Q: What surface does this minibinder cover?

A: A largely helical face of tritrans,polycis-undecaprenyl-diphosphate synthase (geranylgeranyl-diphosphate specific), where hydrophobic side chains lie among charged ones. Every structure and outcome here is a computational prediction, not an assay result.

Q: The target sequence is: MGLYDRYLALRVRRHDADAPDHVALVITERDLLEAGAYDTLAEFFGWAFDYGADRVTVYVSVLDEAAVPTLERELARVDAPREVAVRGPDDDQRADAPIQVSVGHGGKQEFATAVQSVAEAVAAGEMDPEDIDEDVVESELVFPEEPDLVIKTGAERLSDFMIWQSVYSELYFTDVNWRDFRKRDYLRAVLDYENRQRRFGR

The 79-residue starting binder is: SAEEERKKLREKFKVTNMEAIKKYAILKDDIDNGDDDEEVLEKLEAKLKRMLELIFALRFLFADGAPAEAIEAVMKELQ

Computed backbone of the complex, before any changes:
Amino acid sequence: MGLYDRYLALRVRRHDADAPDHVALVITERDLLEAGAYDTLAEFFGWAFDYGADRVTVYVSVLDEAAVPTLERELARVDAPREVAVRGPDDDQRADAPIQVSVGHGGKQEFATAVQSVAEAVAAGEMDPEDIDEDVVESELVFPEEPDLVIKTGAERLSDFMIWQSVYSELYFTDVNWRDFRKRDYLRAVLDYENRQRRFGR
Amino acid sequence: SAEEERKKLREKFKVTNMEAIKKYAILKDDIDNGDDDEEVLEKLEAKLKRMLELIFALRFLFADGAPAEAIEAVMKELQ
């Protein structure tokens, strides 16, 4: 660990009461094709829990559905510090693992499915439309927890992740490709989050 | 303060989305209970698609720190 990384770690730990509890990571299938990408993911999980997270969600964007089975197998093998639940695009069951990995779920589709489920409950007489609230909508989401910090890597900013869940999240965009993502990049994201909490949380 | 206005806009965004969801649920209930008019079904699909587009746009406006007026204009269309 270089001197700059130690400096960042000291800065982050100085204000660790403001650290994010739930960190989300947005990456692509192409990011995971790079050499060492899964080792970097294992390290990412380590960094998150070392610096105060108690939950991590990874959203893997998939352009080619044929890649999903390979991605699921490789993600299940990642050496992580906590239990990992890997969820493919047809898996709508909730898991209570501290690390959850969404493979090929669309944020728009997840929200659309949740809205359709709520509307079906109304049509079935199970619910009055006036009783629809945030808890009801969240109960129908595959990934119901709202992240505190969302880290998006790569040059593209447009993403179809967690539309409903991320409204209160701090979004951290970095041009660093996943291939080159290191502990310092993670610490920069957390430090940025902590600094925003002190300025805007008061 | 700017922080308080930002928090209020986020809460208003969630409330606005909730009202849009309620309107969609009422419309779908009306269709399911008696009317399979193809024109009404097309309107339901268009409403859902537009709602998703507006929610997506709002997420990026919040992330970019867009002025309250720009955010409120999009929320008004969502309603």
């Amino acid at each position: 660990m270089g001197l700059y990384d130690r400096y960042l770690a000291l800065r982050v730990r100085r204000h660790d009461a403001d650290a994010p509890d739930h960190v989300a990571l947005v990456i692509t299938e192409r990011d995971l094709l790079e050499a060492g990408a899964y080792d970097t993911l294992a390290e990412f999980f380590g960094w998150a829990f070392d610096y105060g997270a108690d939950r991590v969600t990874v959203y893997v964007s998939v352009l080619d559905e044929a890649a999903v089975p390979t991605l699921e197998r490789e993600l299940a093998r990642v050496d992580a510090p906590r239990e990992v639940a890997v969820r493919g695009p047809d898996d709508d069951q909730r898991a209570d693992a501290p690390i959850q990995v969404s493979v090929g779920h669309g944020g728009k589709q997840e929200f659309a499915t949740a809205v359709q489920s709520v509307a079906e409950a109304v049509a079935a007489g199970e619910m009055d439309p006036e009783d629809i609230d945030e808890d009801v909508v969240e109960s129908e989401l595959v990934f119901p927890e709202e992240p505190d910090l969302v880290i998006k890597t790569g040059a593209e900013r447009l993403s179809d992740f967690m539309i409903w869940q991320s409204v209160y999240s701090e979004l951290y965009f970095t041009d660093v490709n996943w291939r080159d993502f290191r502990k310092r990049d993670y610490l920069r994201a957390v430090l940025d989050y902590e600094n925003r909490q002190r300025r805007f949380g008061r | 303060s700017a922080e308080e206005e930002r928090k209020k806009l986020r809460e208003k965004f969630k409330v606005t989305n909730m009202e849009a969801i309620k309107k969609y649920a009422i419309l779908k209930d009306d269709i399911d209970n008696g009317d399979d008019d193809e024109e009404v079904l097309e309107k339901l699909e268009a409403k859902l698609k537009r709602m998703l587009e507006l929610i997506f746009a709002l997420r990026f406006l919040f992330a970019d720190g867009a002025p309250a007026e720009a955010i409120e204009a999009v929320m008004k269309e969502l309603q």

In the binder's first helix, A25 rests against target A119 and V122. Is the A25D variant a gain, a loss or neutral for binding?

A: A predicted loss against the incumbent, the best design so far. No reliable pose emerges. Aspartate probably fits poorly on this nonpolar patch, where burying charge is costly.

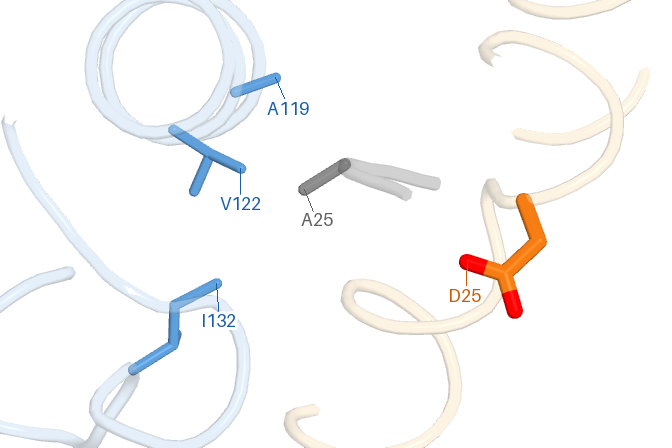
A25D laid onto the earlier pose, with the old side chain gray, the new orange, and target A119, V122 and I132 blue. Throughout, dashed lines are the polar contacts of just the one model drawn; the description keeps to bonds found in a majority of the models.

Q: Next door, Y24 touches target V115 and A119. What happens with Y24F?

A: Predicted binding deteriorates, and the pose is uncertain. Only the hydroxyl is removed, so it may matter, though the contacts don't show why.

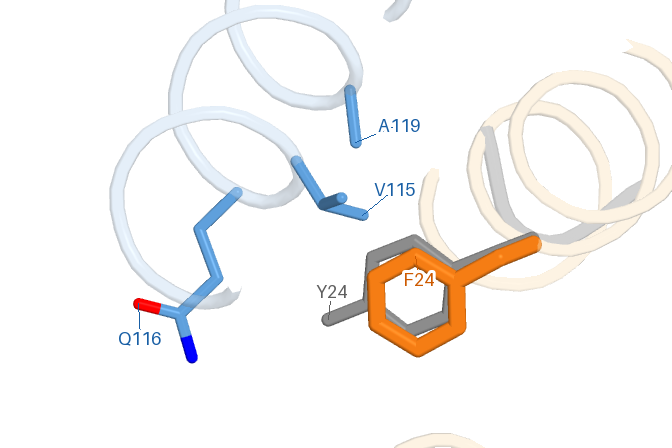
Y24F with target V115, Q116 and A119.

Q: On that helix, I21 contacts target F111 and V115, and D29 meets target A123. What's the likely effect of I21Q with D29E?

A: A predicted loss, with no dependable pose. Polar glutamine on a hydrophobic patch is a plausible cause, but neither mutation is isolated.

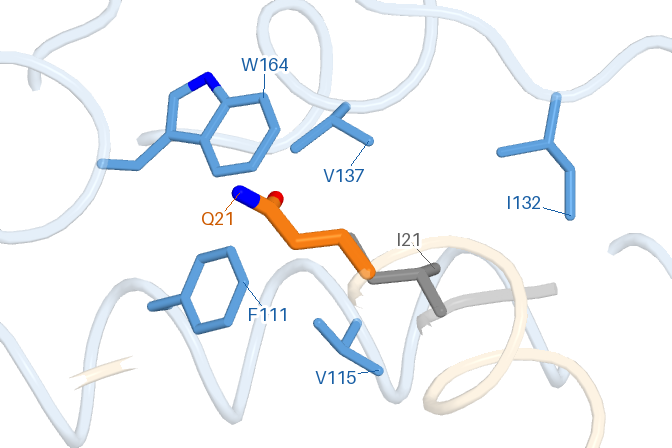
I21Q laid onto the earlier pose, with target F111, V115, I132, V137 and W164.

Q: Would binding be better or worse after D29R, at that same contact with target A123?

A: Better, as modelled, so D29R joins the incumbent. Arginine reaches target V122 as well as A123; its long aliphatic stem may cover them better than aspartate can.

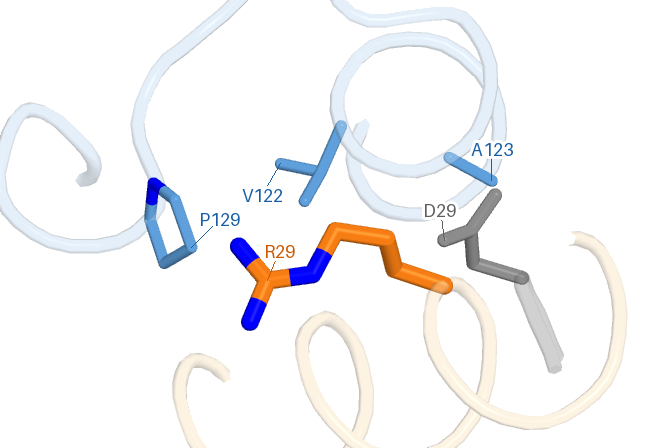
D29R with target V122, A123 and P129.

Q: In the second helix, F56 lies against target K108, F111 and I163. How does F56M rate?

A: Harmful, the prediction suggests. Methionine keeps target K108 and I163 but loses F111, and its flexibility may make packing less secure.

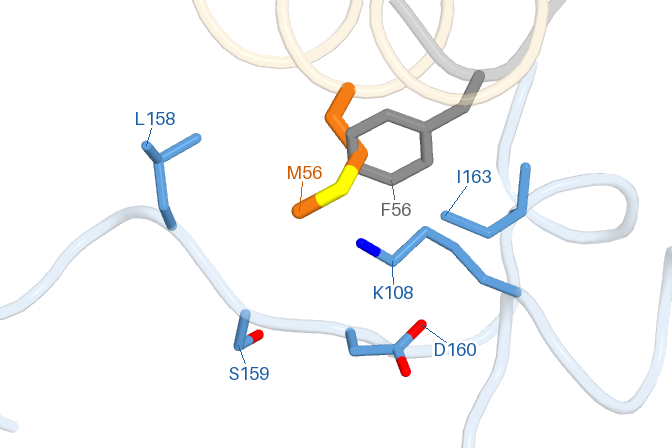
F56M, the old binder laid onto the new pose, near target K108, L158 and I163.

Q: Its neighbor I55 touches target F111. Is I55N worth it?

A: Probably, yes. A gain is predicted, and it carries forward. N55 meets target I163, while binder M51 picks up target F111 and V115. The benefit may come from that repacking rather than from polarity.

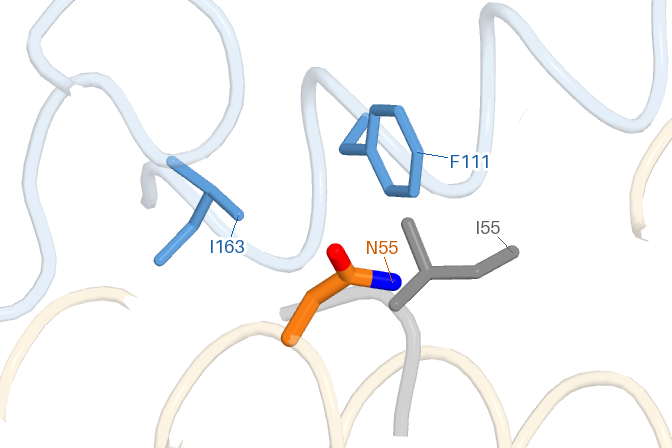
I55N, the old binder laid onto the new pose, with target F111 and I163.

Q: First-helix K14 touches target W164 and Y168 and forms salt bridges with target E134, E138 and E146. Is K14N a gain, a loss or neutral?

A: A computed loss. Asparagine hydrogen-bonds to target E134 and retains Y168, but the salt bridges vanish. That acidic cluster likely prefers a positive charge.

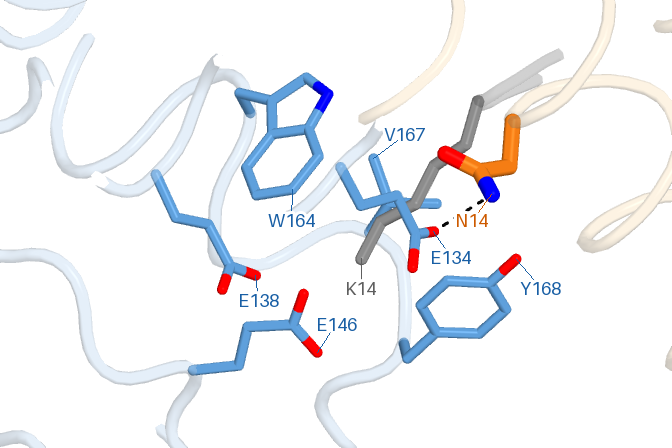
K14N with target E134, E138, E146 and Y168.

Q: R29 covers target V122 and A123, and second-helix L52 covers target F111 and A112. What happens with R29A and L52E?

A: Binding is expected to deteriorate. A29 keeps the same partners, but E52 trades its hydrophobic ones for target K108. Losing leucine may be the cost, though either mutation could contribute.

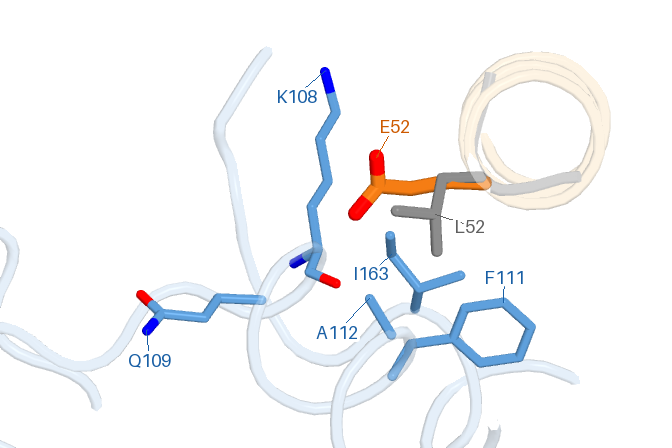
L52E with target K108, Q109, F111, A112 and I163.

Q: Farther along, F60 touches target L158. What's the likely effect of pairing F60D with L52E?

A: Likely a loss in modelled binding. Both positions keep their partners, while binder M51 loses target V115. Glutamate against nonpolar target F111 and A112 is a plausible liability.

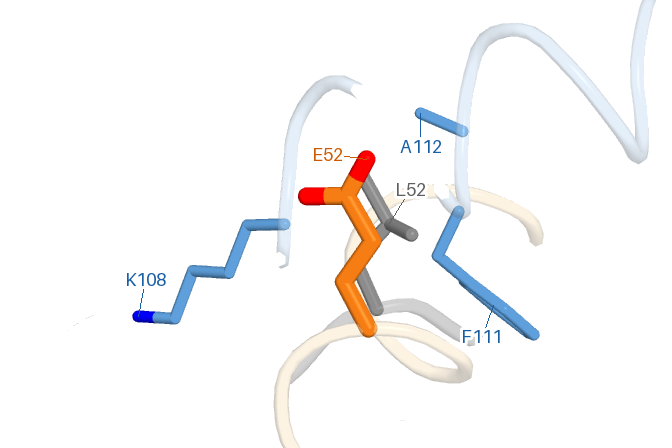
L52E with target K108, F111 and A112.

Q: I21 and M51, on different helices, share target F111 and V115, and I21 also reaches target V118. Better or worse after I21L with M51I?

A: Far worse, by prediction. L21 retains only target V115, and I51 just grazes target F111. Both remain hydrophobic, which suggests that shape matters here too.

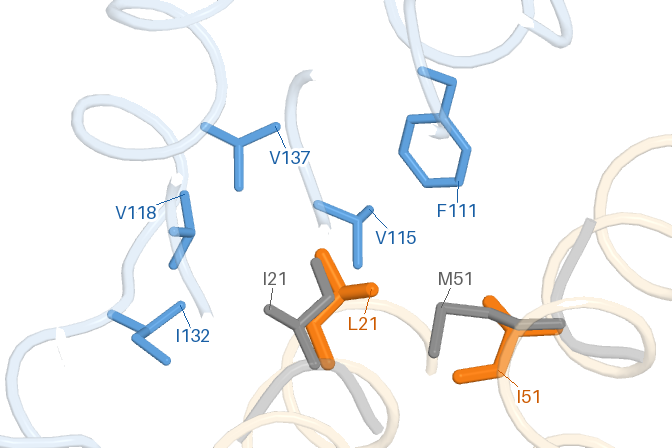
I21L and M51I with target F111, V115, V118, I132 and V137.

Q: Y24 lies on target V115 and A119, and M51 on target F111 and V115. How does Y24N with M51W rate?

A: Very harmful, as computed. N24 hardly reaches its partners, and W51 makes no lasting target contact. Asparagine may be too short and tryptophan too bulky, but their effects can't be separated.

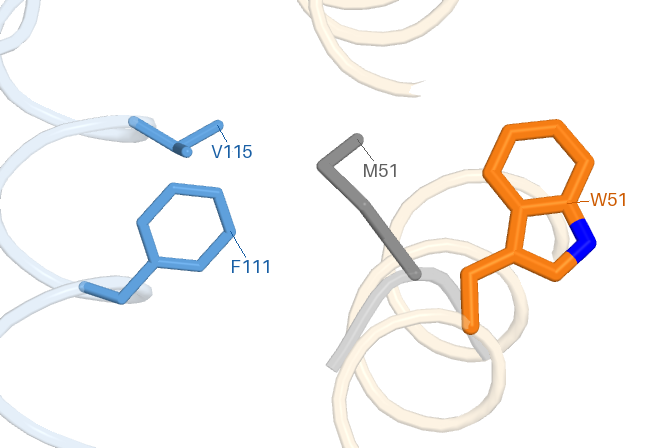
M51W with target F111 and V115.

Q: Late in the second helix, F62 meets target V167. Is F62L worth it?

A: Probably not; binding is predicted to fall. Leucine has no consistent target contact, perhaps because it lacks the ring's reach in this pose.

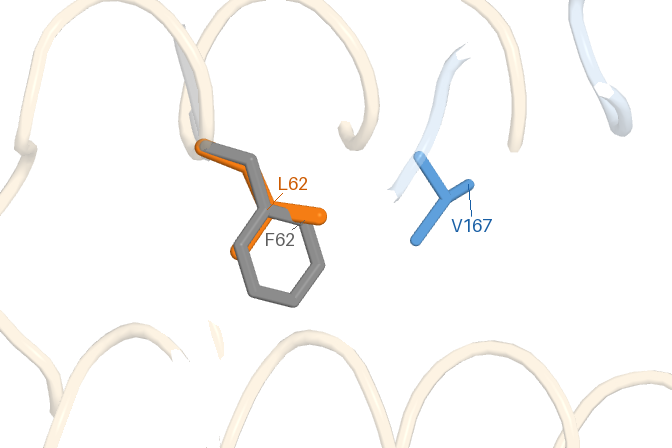
F62L with target V167.

Q: First-helix F13 touches target V167, Y24 target V115 and A119, and N55 target I163. Are F13S, Y24V and N55W together a gain, a loss or neutral?

A: A large predicted loss, without a trustworthy pose to explain it. Removing aromatic rings from one helix while adding bulk to the other could spoil the fit.

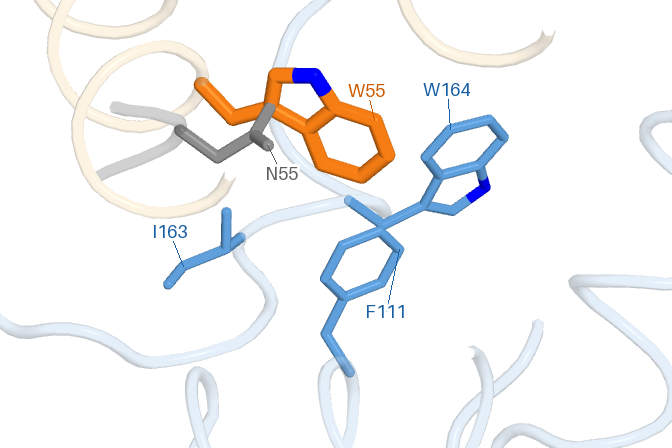
N55W with target F111, I163 and W164.

Q: F56 now contacts target K108 and I163, and F60 target L158. What happens with F56V and F60D?

A: Predicted binding improves, and both enter the incumbent. V56 only brushes target K108, S159 and I163, and D60 has no stable partner, so local contacts don't explain it. Smaller side chains may let the binder settle differently: its R10 gains a hydrogen bond to the backbone of target S169, and its L52 reaches target K108.

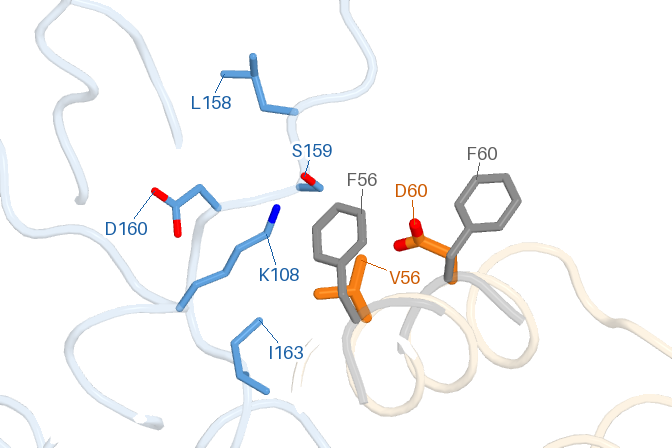
F56V and F60D with target K108, L158, S159, D160 and I163.

Q: F13 touches target V167, and N55 target F111 and I163. Second-helix R59 hydrogen-bonds to the target backbone at S159 and F161. What's the likely effect of F13V, N55I and R59L?

A: Likely a gain in computed binding, and all three carry forward. The pose shifts, and L59 nestles among target F111, I163, W164, V167 and Y168. I55 contacts target F111 and V115, while V13 skims target V167. Binder K14 and N17 gain hydrogen bonds to target Y168. Burying leucine in that hydrophobic cluster may outweigh arginine's lost hydrogen bonds, though no mutation earns sole credit.

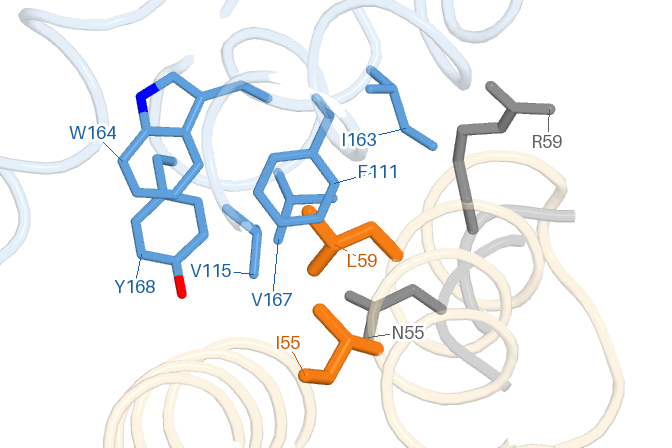
R59L and N55I, the old binder laid onto the new pose, with target F111, V115, I163, W164, V167 and Y168.

Q: L52 now sits on target A112, V115 and Q116, and F62 on target V167. Better or worse after L52A with F62L?

A: Much worse, as modelled. L62 still meets target V167, but A52 only glances target F111. Alanine probably leaves a gap, although F62L, unfavorable alone earlier, may contribute.

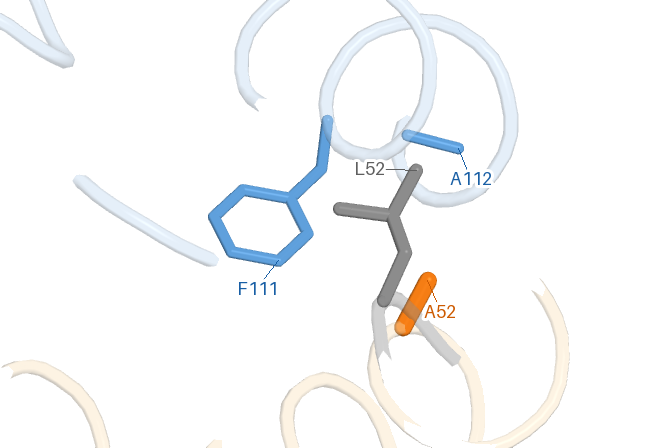
L52A, the old binder laid onto the new pose, with target F111 and A112.

Q: D60 now forms salt bridges with target K108 and R157, near the like charge of target D160. How does D60E rate?

A: Neutral, most likely; predicted binding stays level and the incumbent stands. Glutamate keeps those bridges and touches target S159, suggesting that either acid serves.

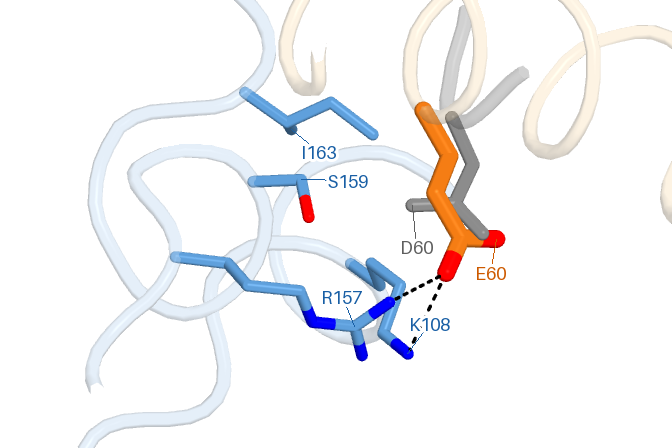
D60E with target K108, R157, S159 and I163.

Q: Which design ranks best overall?

A: The one carrying F13V, D29R, F56V, R59L and F60D, with isoleucine restored at 55. It is predicted to bind far better than the start, with a confidently modelled interface.

Its sequence is: SAEEERKKLREKVKVTNMEAIKKYAILKRDIDNGDDDEEVLEKLEAKLKRMLELIVALLDLFADGAPAEAIEAVMKELQ

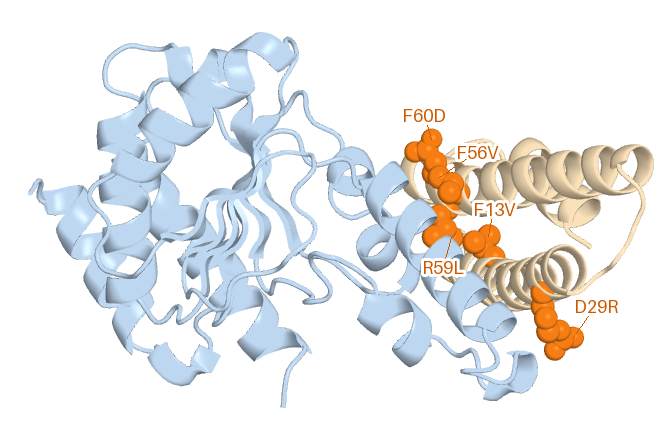
The final complex, target pale blue and binder pale orange, with side chains that differ from the start as orange spheres.

Q: What does this target want from a binder?

A: The predictions favor a closely fitted hydrophobic center, with binder I21, L52, I55, V56 and L59 covering the surface around target F111, V115 and I163. Asparagine also serves at 55 in an earlier pose. Along the first helix, they favor tyrosine at 24, small alanine at 25 and arginine at 29, facing target A119, V122 and A123.

Around that center, binder K14, N17 and M18 engage target Y168, and F62 covers target V167. Complementary charges line the rim: binder R10 pairs with target E170, and an acid at 60 with target K108 and R157.

The predictions disfavor aspartate at 25, asparagine at 14, methionine at 56, leucine at 62 and removing the hydroxyl at 24. Less certainly, because the mutations come in combinations, they argue against charging or shrinking L52 and against reshaping I21 or M51.